Substitutions in an antibody Fv against the DRBM domain of Ehrlichia chaffeensis ribonuclease 3

Target sequence: DAKTILQELVQGKRLPAPAYHTIDKSGPDHNPTFTVEVRIPSYQAIQATGHNKKLAEQKAASLMLNQIHN

Starting Fv: VH: QVQLQQSGPRLVRPSQTLSLTCAISGDSVSSSSSAWSWIRQSPSRGLEWLGRTYVQNGWWNDYAVSVKSRITVNPDTSRNQFTLQLNSVTPEDTALYYCARELSDGDPVSGAFDYWGQGTLVTVSS VL: QSALTQPASVSGSPGQSITISCTGTSSGGGGNYLVSWYQQHPDKAPKVLLYEVSKRPSGVSSRFSGSKSGNTASLTISGLQAEDQADYHCSSLQSGGIVVFGGGTKLTVL

Predicted complex (target, then binder):
Amino acid sequence: DAKTILQELVQGKRLPAPAYHTIDKSGPDHNPTFTVEVRIPSYQAIQATGHNKKLAEQKAASLMLNQIHN
Amino acid sequence: QVQLQQSGPRLVRPSQTLSLTCAISGDSVSSSSSAWSWIRQSPSRGLEWLGRTYVQNGWWNDYAVSVKSRITVNPDTSRNQFTLQLNSVTPEDTALYYCARELSDGDPVSGAFDYWGQGTLVTVSS
Amino acid sequence: QSALTQPASVSGSPGQSITISCTGTSSGGGGNYLVSWYQQHPDKAPKVLLYEVSKRPSGVSSRFSGSKSGNTASLTISGLQAEDQADYHCSSLQSGGIVVFGGGTKLTVL
């Protein structure tokens, strides 16, 4: 999955593993939206949303992979 | 029971480095469950978060934009403490300095501070 | 980048309920979700009352409650008591792990 791919990529670059932090939870209790931020040294932090923290993290990792590859 | 005990000088000359230490009992500075912050308070600026150190697959630091060019927060795992270094101080750095533990809820970076040191009033004056 | 706005002072009589607001200037990133409230008596360190808007740590009276509507978080103190006279601060966790505090509110119990 994207989190695993990102971790392996940064490990190959001799960077620390990515850090993930929840920075928002919004919307109704029965249908919340979580916002998560992923950070890697020297890269701009990226945020993503999802209906749970795990999905938001996977999306943030996928967006970070796109940043690194571009 | 977690306690934070601060130490360091109360008078610092302009252009020098302000250094403070926070000793931790009842928890570990290297715990992956918590982050460790410095916060200061002055009449003109109120409470101002300065920076933190924490462990998440390695050591991380985050610093407030206003001080990020001058600040270092370091853990000392052998003494179970963490320090503040603020370089090139001016009288505007006169404040009551606190160390604090970030309250954990599965993420060491929570933005909430449940244990605070006793405070150290630092005066920057010639 | 966000400033948090609190009223400079509020007052109430014993037994009443009062509310202190904390308004962010920006809705971007997690500012209003990870809001915390602190009580500070003179010459004492702040004491956390609430985190994540409304969660109360063990040992904090149920008279303290929190809520959020849009960009405004609120601390409500019910059954106001003389010892509630103190300064009250809000804080918010923002993007990049940055923490900002409001300017503080002085509560006077009349």
């Amino acid at each position: 999955d994207a989190k695993t791919i990102l971790q392996e990529l940064v490990q190959g670059k001799r960077l620390p593993a990515p850090a993930y932090h929840t920075i928002d939870k919004s919307g109704p209790d029965h249908n919340p939206t979580f916002t998560v931020e992923v950070r890697i040294p020297s890269y701009q932090a990226i945020q993503a949303t999802g209906h749970n923290k795990k999905l938001a993290e996977q999306k943030a990792a996928s967006l970070m992979l796109n940043q690194i590859h571009n | 029971q977690v306690q934070l005990q601060q130490s360091g000088p109360r008078l610092v000359r302009p252009s020098q480095t302000l250094s403070l230490t926070c000793a931790i009992s009842g928890d570990s500075v290297s715990s992956s469950s918590s982050a460790w912050s410095w916060i200061r308070q002055s009449p003109s600026r109120g409470l101002e978060w300065l920076g933190r150190t924490y462990v998440q697959n390695g050591w991380w630091n985050d610093y407030a934009v206003s001080v990020k060019s001058r600040i270092t927060v370091n853990p000392d795992t052998s003494r179970n403490q963490f320090t503040l270094q603020l370089n090139s101080v001016t009288p505007e750095d006169t404040a009551l300095y606190y160390c604090a533990r970030e309250l954990s809820d599965g993420d060491p970076v929570s933005g909430a501070f449940d244990y605070w040191g006793q405070g150290t009033l630092v005066t920057v004056s010639s | 980048q966000s400033a948090l706005t609190q009223p400079a002072s509020v007052s109430g009589s014993p037994g009443q309920s009062i509310t202190i607001s904390c308004t962010g200037t920006s809705s971007g990133g997690g500012g209003n979700y990870l809001v915390s409230w602190y009580q500070q008596h003179p010459d004492k360190a702040p004491k956390v009352l609430l985190y994540e808007v409304s969660k109360r740590p063990s040992g904090v009276s149920s008279r303290f409650s929190g809520s959020k509507s849009g960009n405004t978080a609120s601390l409500t103190i019910s059954g106001l008591q003389a010892e509630d006279q103190a300064d009250y601060h809000c804080s918010s966790l923002q993007s990049g792990g940055i923490v900002v505090f409001g300017g503080g509110t002085k509560l006077t119990v009349l």

The site lay on the target's β-strands and adjoining loops. Heavy-chain residues (H:) gathered around target Ala19, His21 and Arg39, while light-chain residues (L:) covered target Ile23 to Lys25 and hydrogen-bonded to target Glu37, Arg39 and Gln47. Unprefixed residues belong to the target, and numbering is sequential along each chain. Every structure was computed, and every binding outcome was inferred from those structures rather than measured.

1. The predicted interaction between the target and the H:W60L, H:V109Y variant was essentially unaffected. The pose shifted, and the smaller leucine touched Pro16 instead of Ala19, Arg39 and Pro41. H:Tyr109 took over the hydrogen bonds from H:Tyr54 to His21 and Arg39, possibly compensating. The starting design remained the running best.

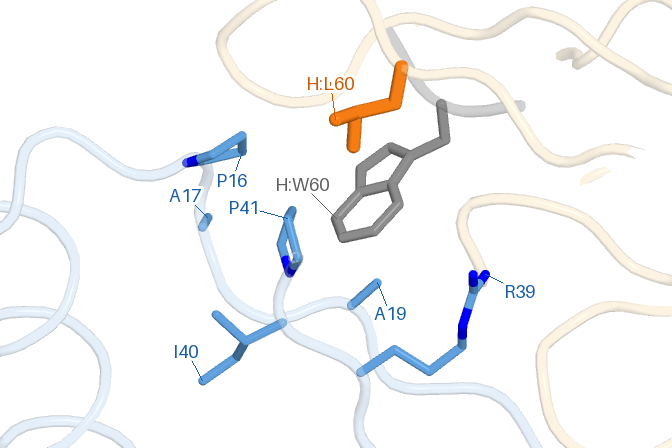
H:W60L with the old side chain in gray, the new in orange, and target residues including Pro16, Ala19, Arg39 and Pro41 in blue. Dashes in these pictures mark polar contacts in a single prediction; the description keeps to bonds found in a majority of the models.

2. H:V109T, L:S95N and L:G97D, compared with the running best, produced far looser predicted binding. No reliable pose emerged. Previously, H:Val109 had rested against His21, and L:Ser95 had hydrogen-bonded to Glu37 and Gln47. L:Gly97 had grazed Glu37, so aspartate there may have introduced charge repulsion.

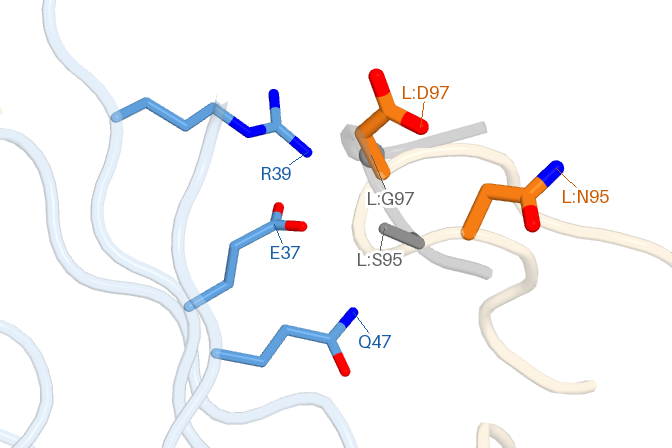
L:S95N and L:G97D with Glu37, Arg39 and Gln47.

3. Predicted affinity after H:G58P and L:L34F improved greatly. Where leucine had touched only Ile23, L:Phe34 lay along Thr22 to Lys25 and formed a backbone-to-backbone hydrogen bond with Ile23. Framework L:Lys68 gained a salt bridge to Asp24. The broad ring plausibly suited this exposed strand, although H:Pro58, without steady contact, may have helped by stiffening its loop. Both substitutions were carried forward.

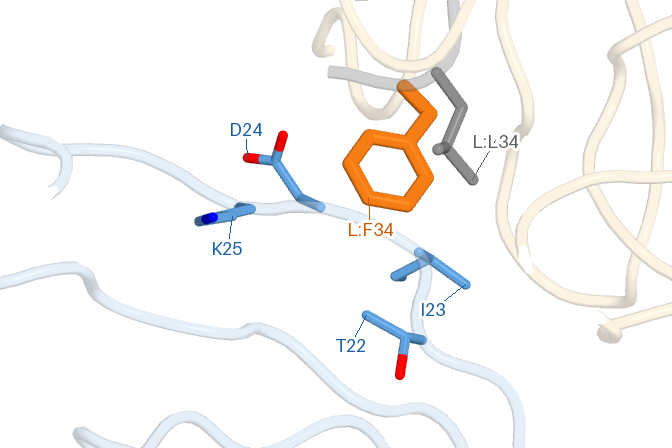
L:L34F with Thr22, Ile23, Asp24 and Lys25.

4. With H:S110N, L:F34L and L:G96I, the modelled hold on the target loosened sharply, and the pose became uncertain. The candidate lacked the ring that had covered the strand, and branched isoleucine may have crowded the spot where the L:Gly96 backbone had bonded to Glu37 and Arg39. H:Ser110 had made no lasting contact.

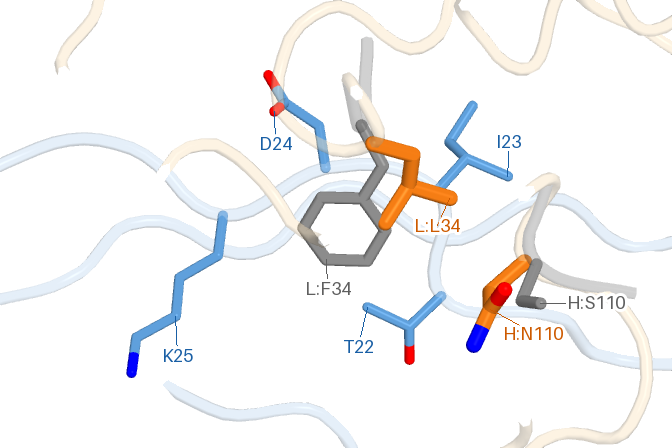
L:F34L and H:S110N laid onto the earlier pose, with Thr22 to Lys25.

5. The candidate carrying H:V109G and L:L93G underperformed the running best in predicted binding. The glycines gave up most of valine's contact with His21 and leucine's packing against Ile23, and H:Asp107 lost its hydrogen bond to His21. Removing these nonpolar side chains probably left the interface underfilled.

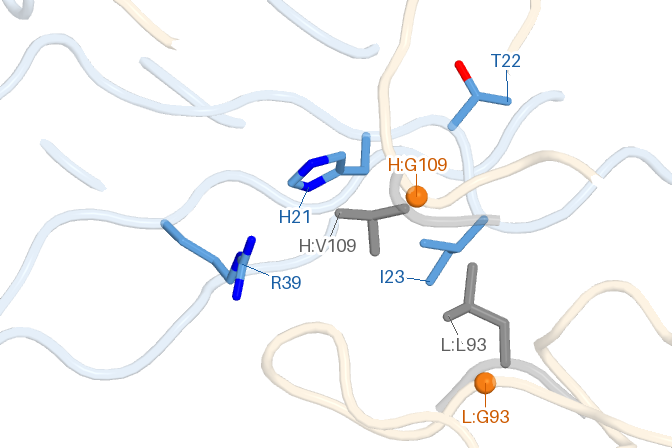
H:V109G and L:L93G with His21, Thr22, Ile23 and Arg39.

6. When H:Y54Q and H:D107T were made, the Fv was predicted to bind far worse and could not be placed reliably. H:Tyr54 had hydrogen-bonded to His21 and Arg39, and H:Asp107 to His21 and the Thr22 backbone. Neutral threonine may have been unable to bridge those partners as a carboxylate could.

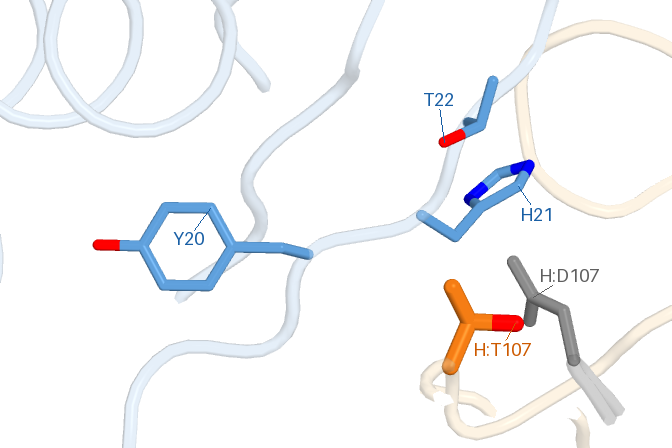
H:D107T with Tyr20, His21 and Thr22.

7. The computed interaction between the target and the H:W60Q, H:D107S variant suffered severely. Glutamine touched Pro16 in place of tryptophan's broad contact with Ala19, Arg39 and Pro41. Serine kept a hydrogen bond to His21 but lost the packing there and the bond to Thr22. H:Tyr54 also lost its bond to His21.

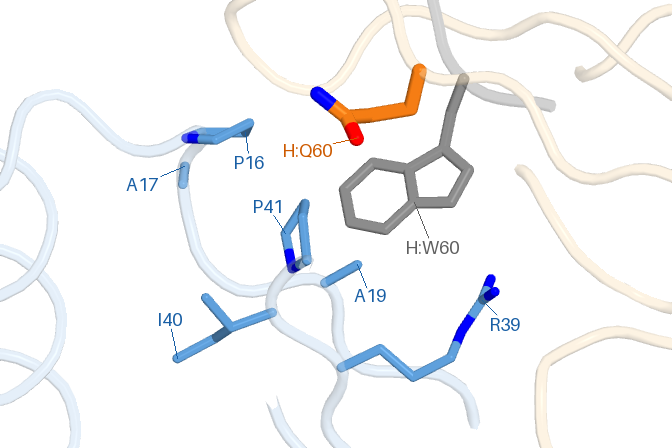
H:W60Q with Pro16, Ala19, Arg39 and Pro41.

8. H:Q56L and H:D107L produced much looser predicted binding than the running best, with no dependable pose. H:Gln56 had lain against Ala19. Leucine's side chain cannot hydrogen-bond, so losing the polar links from H:Asp107 to His21 and Thr22 was a likely contributor.

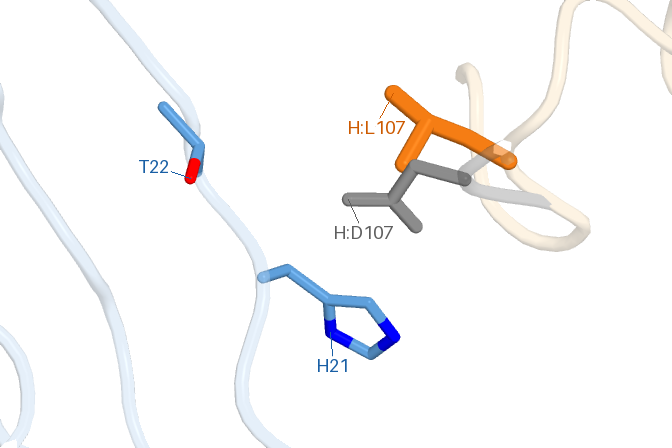
H:D107L with His21 and Thr22.

9. Expected affinity after H:Y54I and H:P58E was about unchanged. Isoleucine lost tyrosine's contacts with His21 and Arg39, and H:Gln56 left Ala19, while H:Glu58 reached Pro16. Either the tyrosine was dispensable or the new contact offset its loss. Neither substitution was kept.

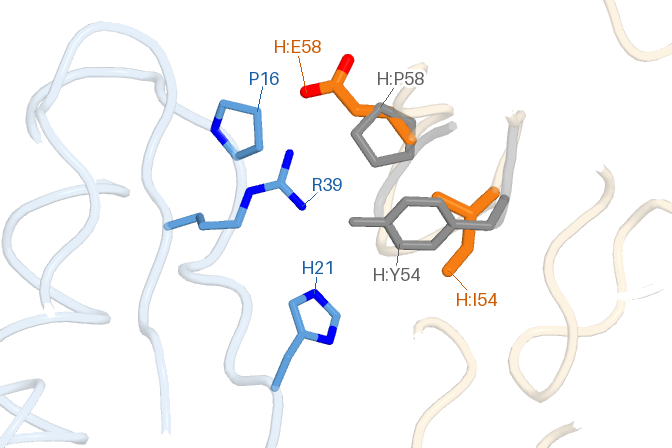
H:Y54I and H:P58E with Pro16, His21 and Arg39.

10. With H:Q56V, L:Y33S and L:S95Y, the predicted hold loosened greatly. Valine still touched Ala19, though H:Trp60 no longer did. Small L:Ser33 scarcely reached Ile23 and Asp24, which the ring had covered. L:Tyr95 exchanged serine's hydrogen bond to Glu37 for packing and a backbone bond at Ala45, apparently insufficient compensation.

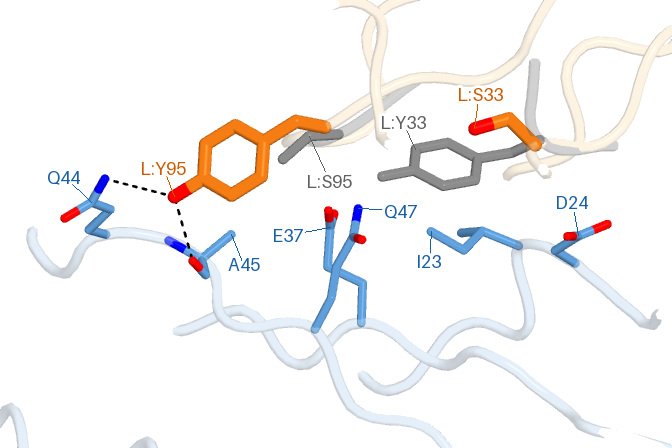
L:S95Y and L:Y33S with Ile23, Asp24, Glu37 and Ala45.

11. The candidate carrying H:L103I, H:S110D and L:G96A outperformed the running best in predicted binding and replaced it. L:Ala96 kept glycine's backbone hydrogen bonds to Glu37 and Arg39, and neither heavy-chain position touched the target steadily before or after. The contacts did not explain the gain.

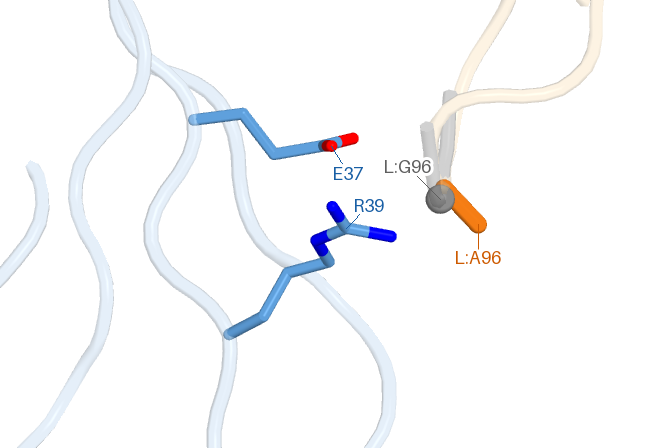
L:G96A with Glu37 and Arg39.

12. Once L:S95K and L:A96R were introduced, the Fv was expected to bind far worse, and its placement was unresolved. The small originals had hydrogen-bonded to Gln47, Glu37 and Arg39. Long, positive side chains may have been crowded there or repelled by Arg39, despite nearby Glu37.

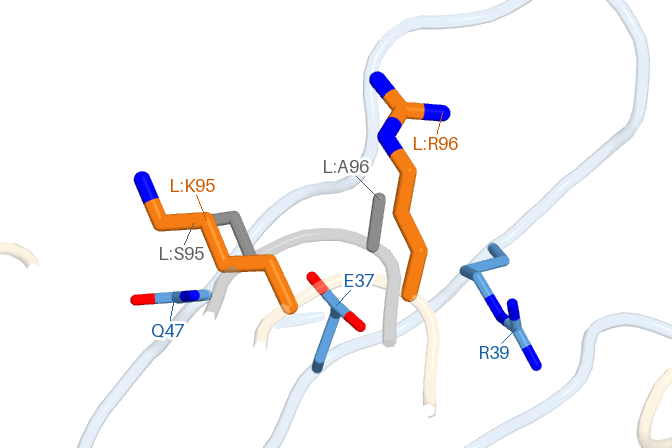
L:A96R and L:S95K with Glu37, Arg39 and Gln47.

13. The modelled interaction between the target and the L:Y33R, L:F34W variant suffered heavily, leaving no trustworthy pose. The original rings had together covered Thr22 to Lys25 and Thr35. Arginine may have packed poorly, or tryptophan may have been too large to preserve the backbone bond with Ile23.

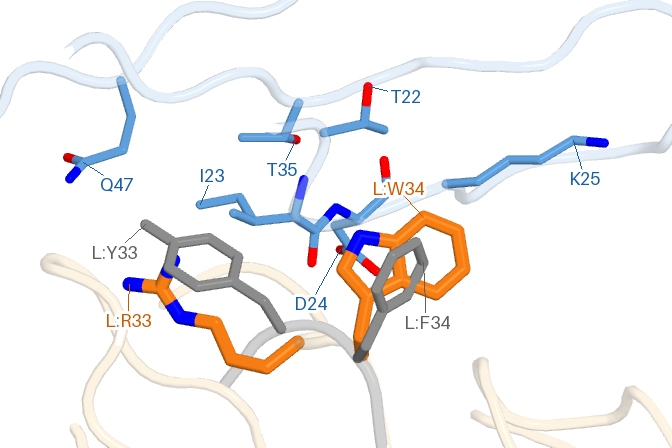
L:F34W and L:Y33R laid onto the earlier pose, with Thr22 to Lys25 and Thr35.

14. H:V29I, H:S33T and H:S34G gave far looser computed binding than the running best. None of these CDR-H1 positions contacted the target consistently in either design, yet H:Asp107 lost its bond to His21 and L:Leu93 left Ile23. An indirect change in loop shape was a possible cause.

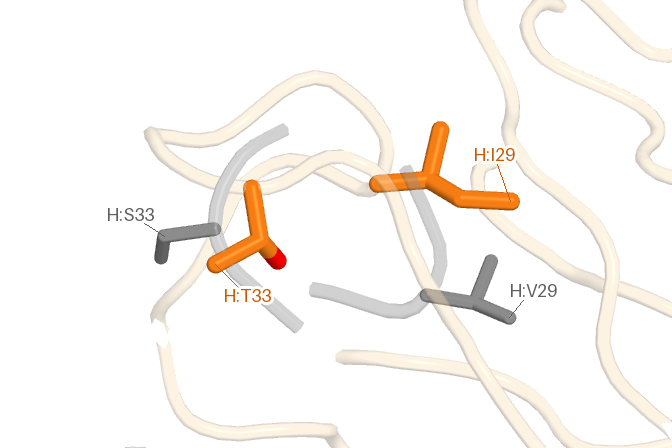
H:V29I and H:S33T, with no target residue near enough to draw.

15. Predicted affinity after the reversions H:D110S, L:F34L and L:A96G was greatly reduced. Leucine retained most strand contacts, including the Ile23 backbone bond, but missed Lys25, and L:Ser95 lost its bond to Gln47. L:Gly96 kept its backbone bonds, and H:Ser110 made no steady contact. These modest changes only partly explained the drop.

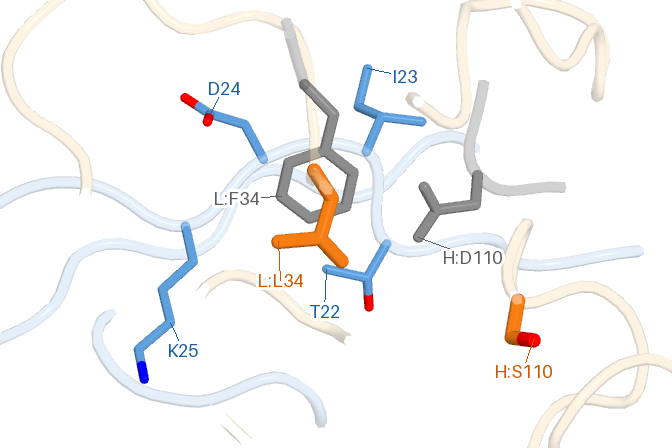
L:F34L and H:D110S with Thr22 to Lys25.

16. With H:S33T and H:S104G, the predicted hold tightened, and both substitutions were kept. Neither position engaged the target steadily before or after, so the contacts offered no explanation. H:S33T had also appeared in candidate 14, suggesting that the loss there depended on its accompanying substitutions.

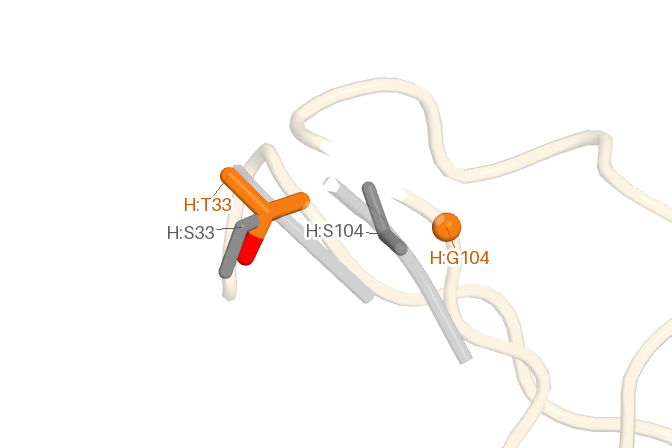
H:S33T and H:S104G, with no target residue near enough to draw.

Candidate 16 was the best overall, with a confidently modelled interface and far better predicted binding than the start. It carried H:S33T, H:G58P, H:L103I, H:S104G, H:S110D, L:L34F and L:G96A.

Final Fv: VH: QVQLQQSGPRLVRPSQTLSLTCAISGDSVSSSTSAWSWIRQSPSRGLEWLGRTYVQNPWWNDYAVSVKSRITVNPDTSRNQFTLQLNSVTPEDTALYYCAREIGDGDPVDGAFDYWGQGTLVTVSS VL: QSALTQPASVSGSPGQSITISCTGTSSGGGGNYFVSWYQQHPDKAPKVLLYEVSKRPSGVSSRFSGSKSGNTASLTISGLQAEDQADYHCSSLQSAGIVVFGGGTKLTVL

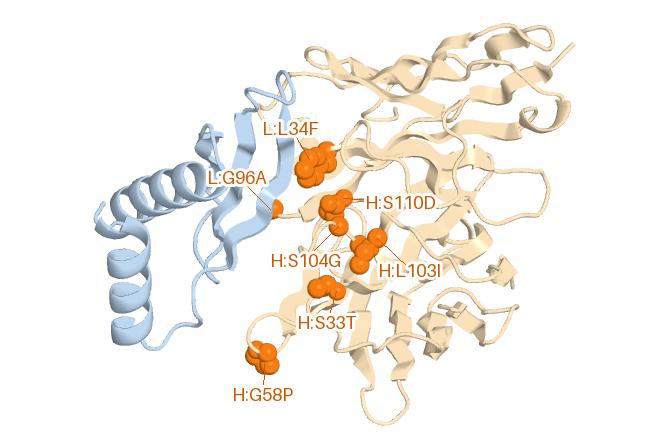
The final complex, with the target in pale blue, the binder in pale orange and side chains differing from the start as orange spheres.

Because substitutions always came in groups, individual preferences remained inferences. The predictions favored covering the Thr22 to Lys25 strand with aromatic L:Tyr33 and L:Phe34, supported by nonpolar L:Leu93 at Ile23 and positive L:Lys68 at Asp24. At His21 they favored packing from H:Val109 and hydrogen bonding from H:Asp107, which also reached the Thr22 backbone. Every candidate replacing that aspartate fared far worse. Around Glu37 and Arg39 they favored small L:Ser95 and L:Ala96, while H:Asp62 formed a salt bridge to Arg39 and H:Trp60 packed against it. H:Trp60 and H:Tyr54 were each replaced once without clear cost, both times alongside new contacts.

The predictions disfavored combinations that put bulky or charged residues at L:95 to L:97, leucine or tryptophan at L:34, or glycine in place of packing side chains. Loop positions outside the interface accompanied both gains and losses, so lack of contact did not make a substitution neutral.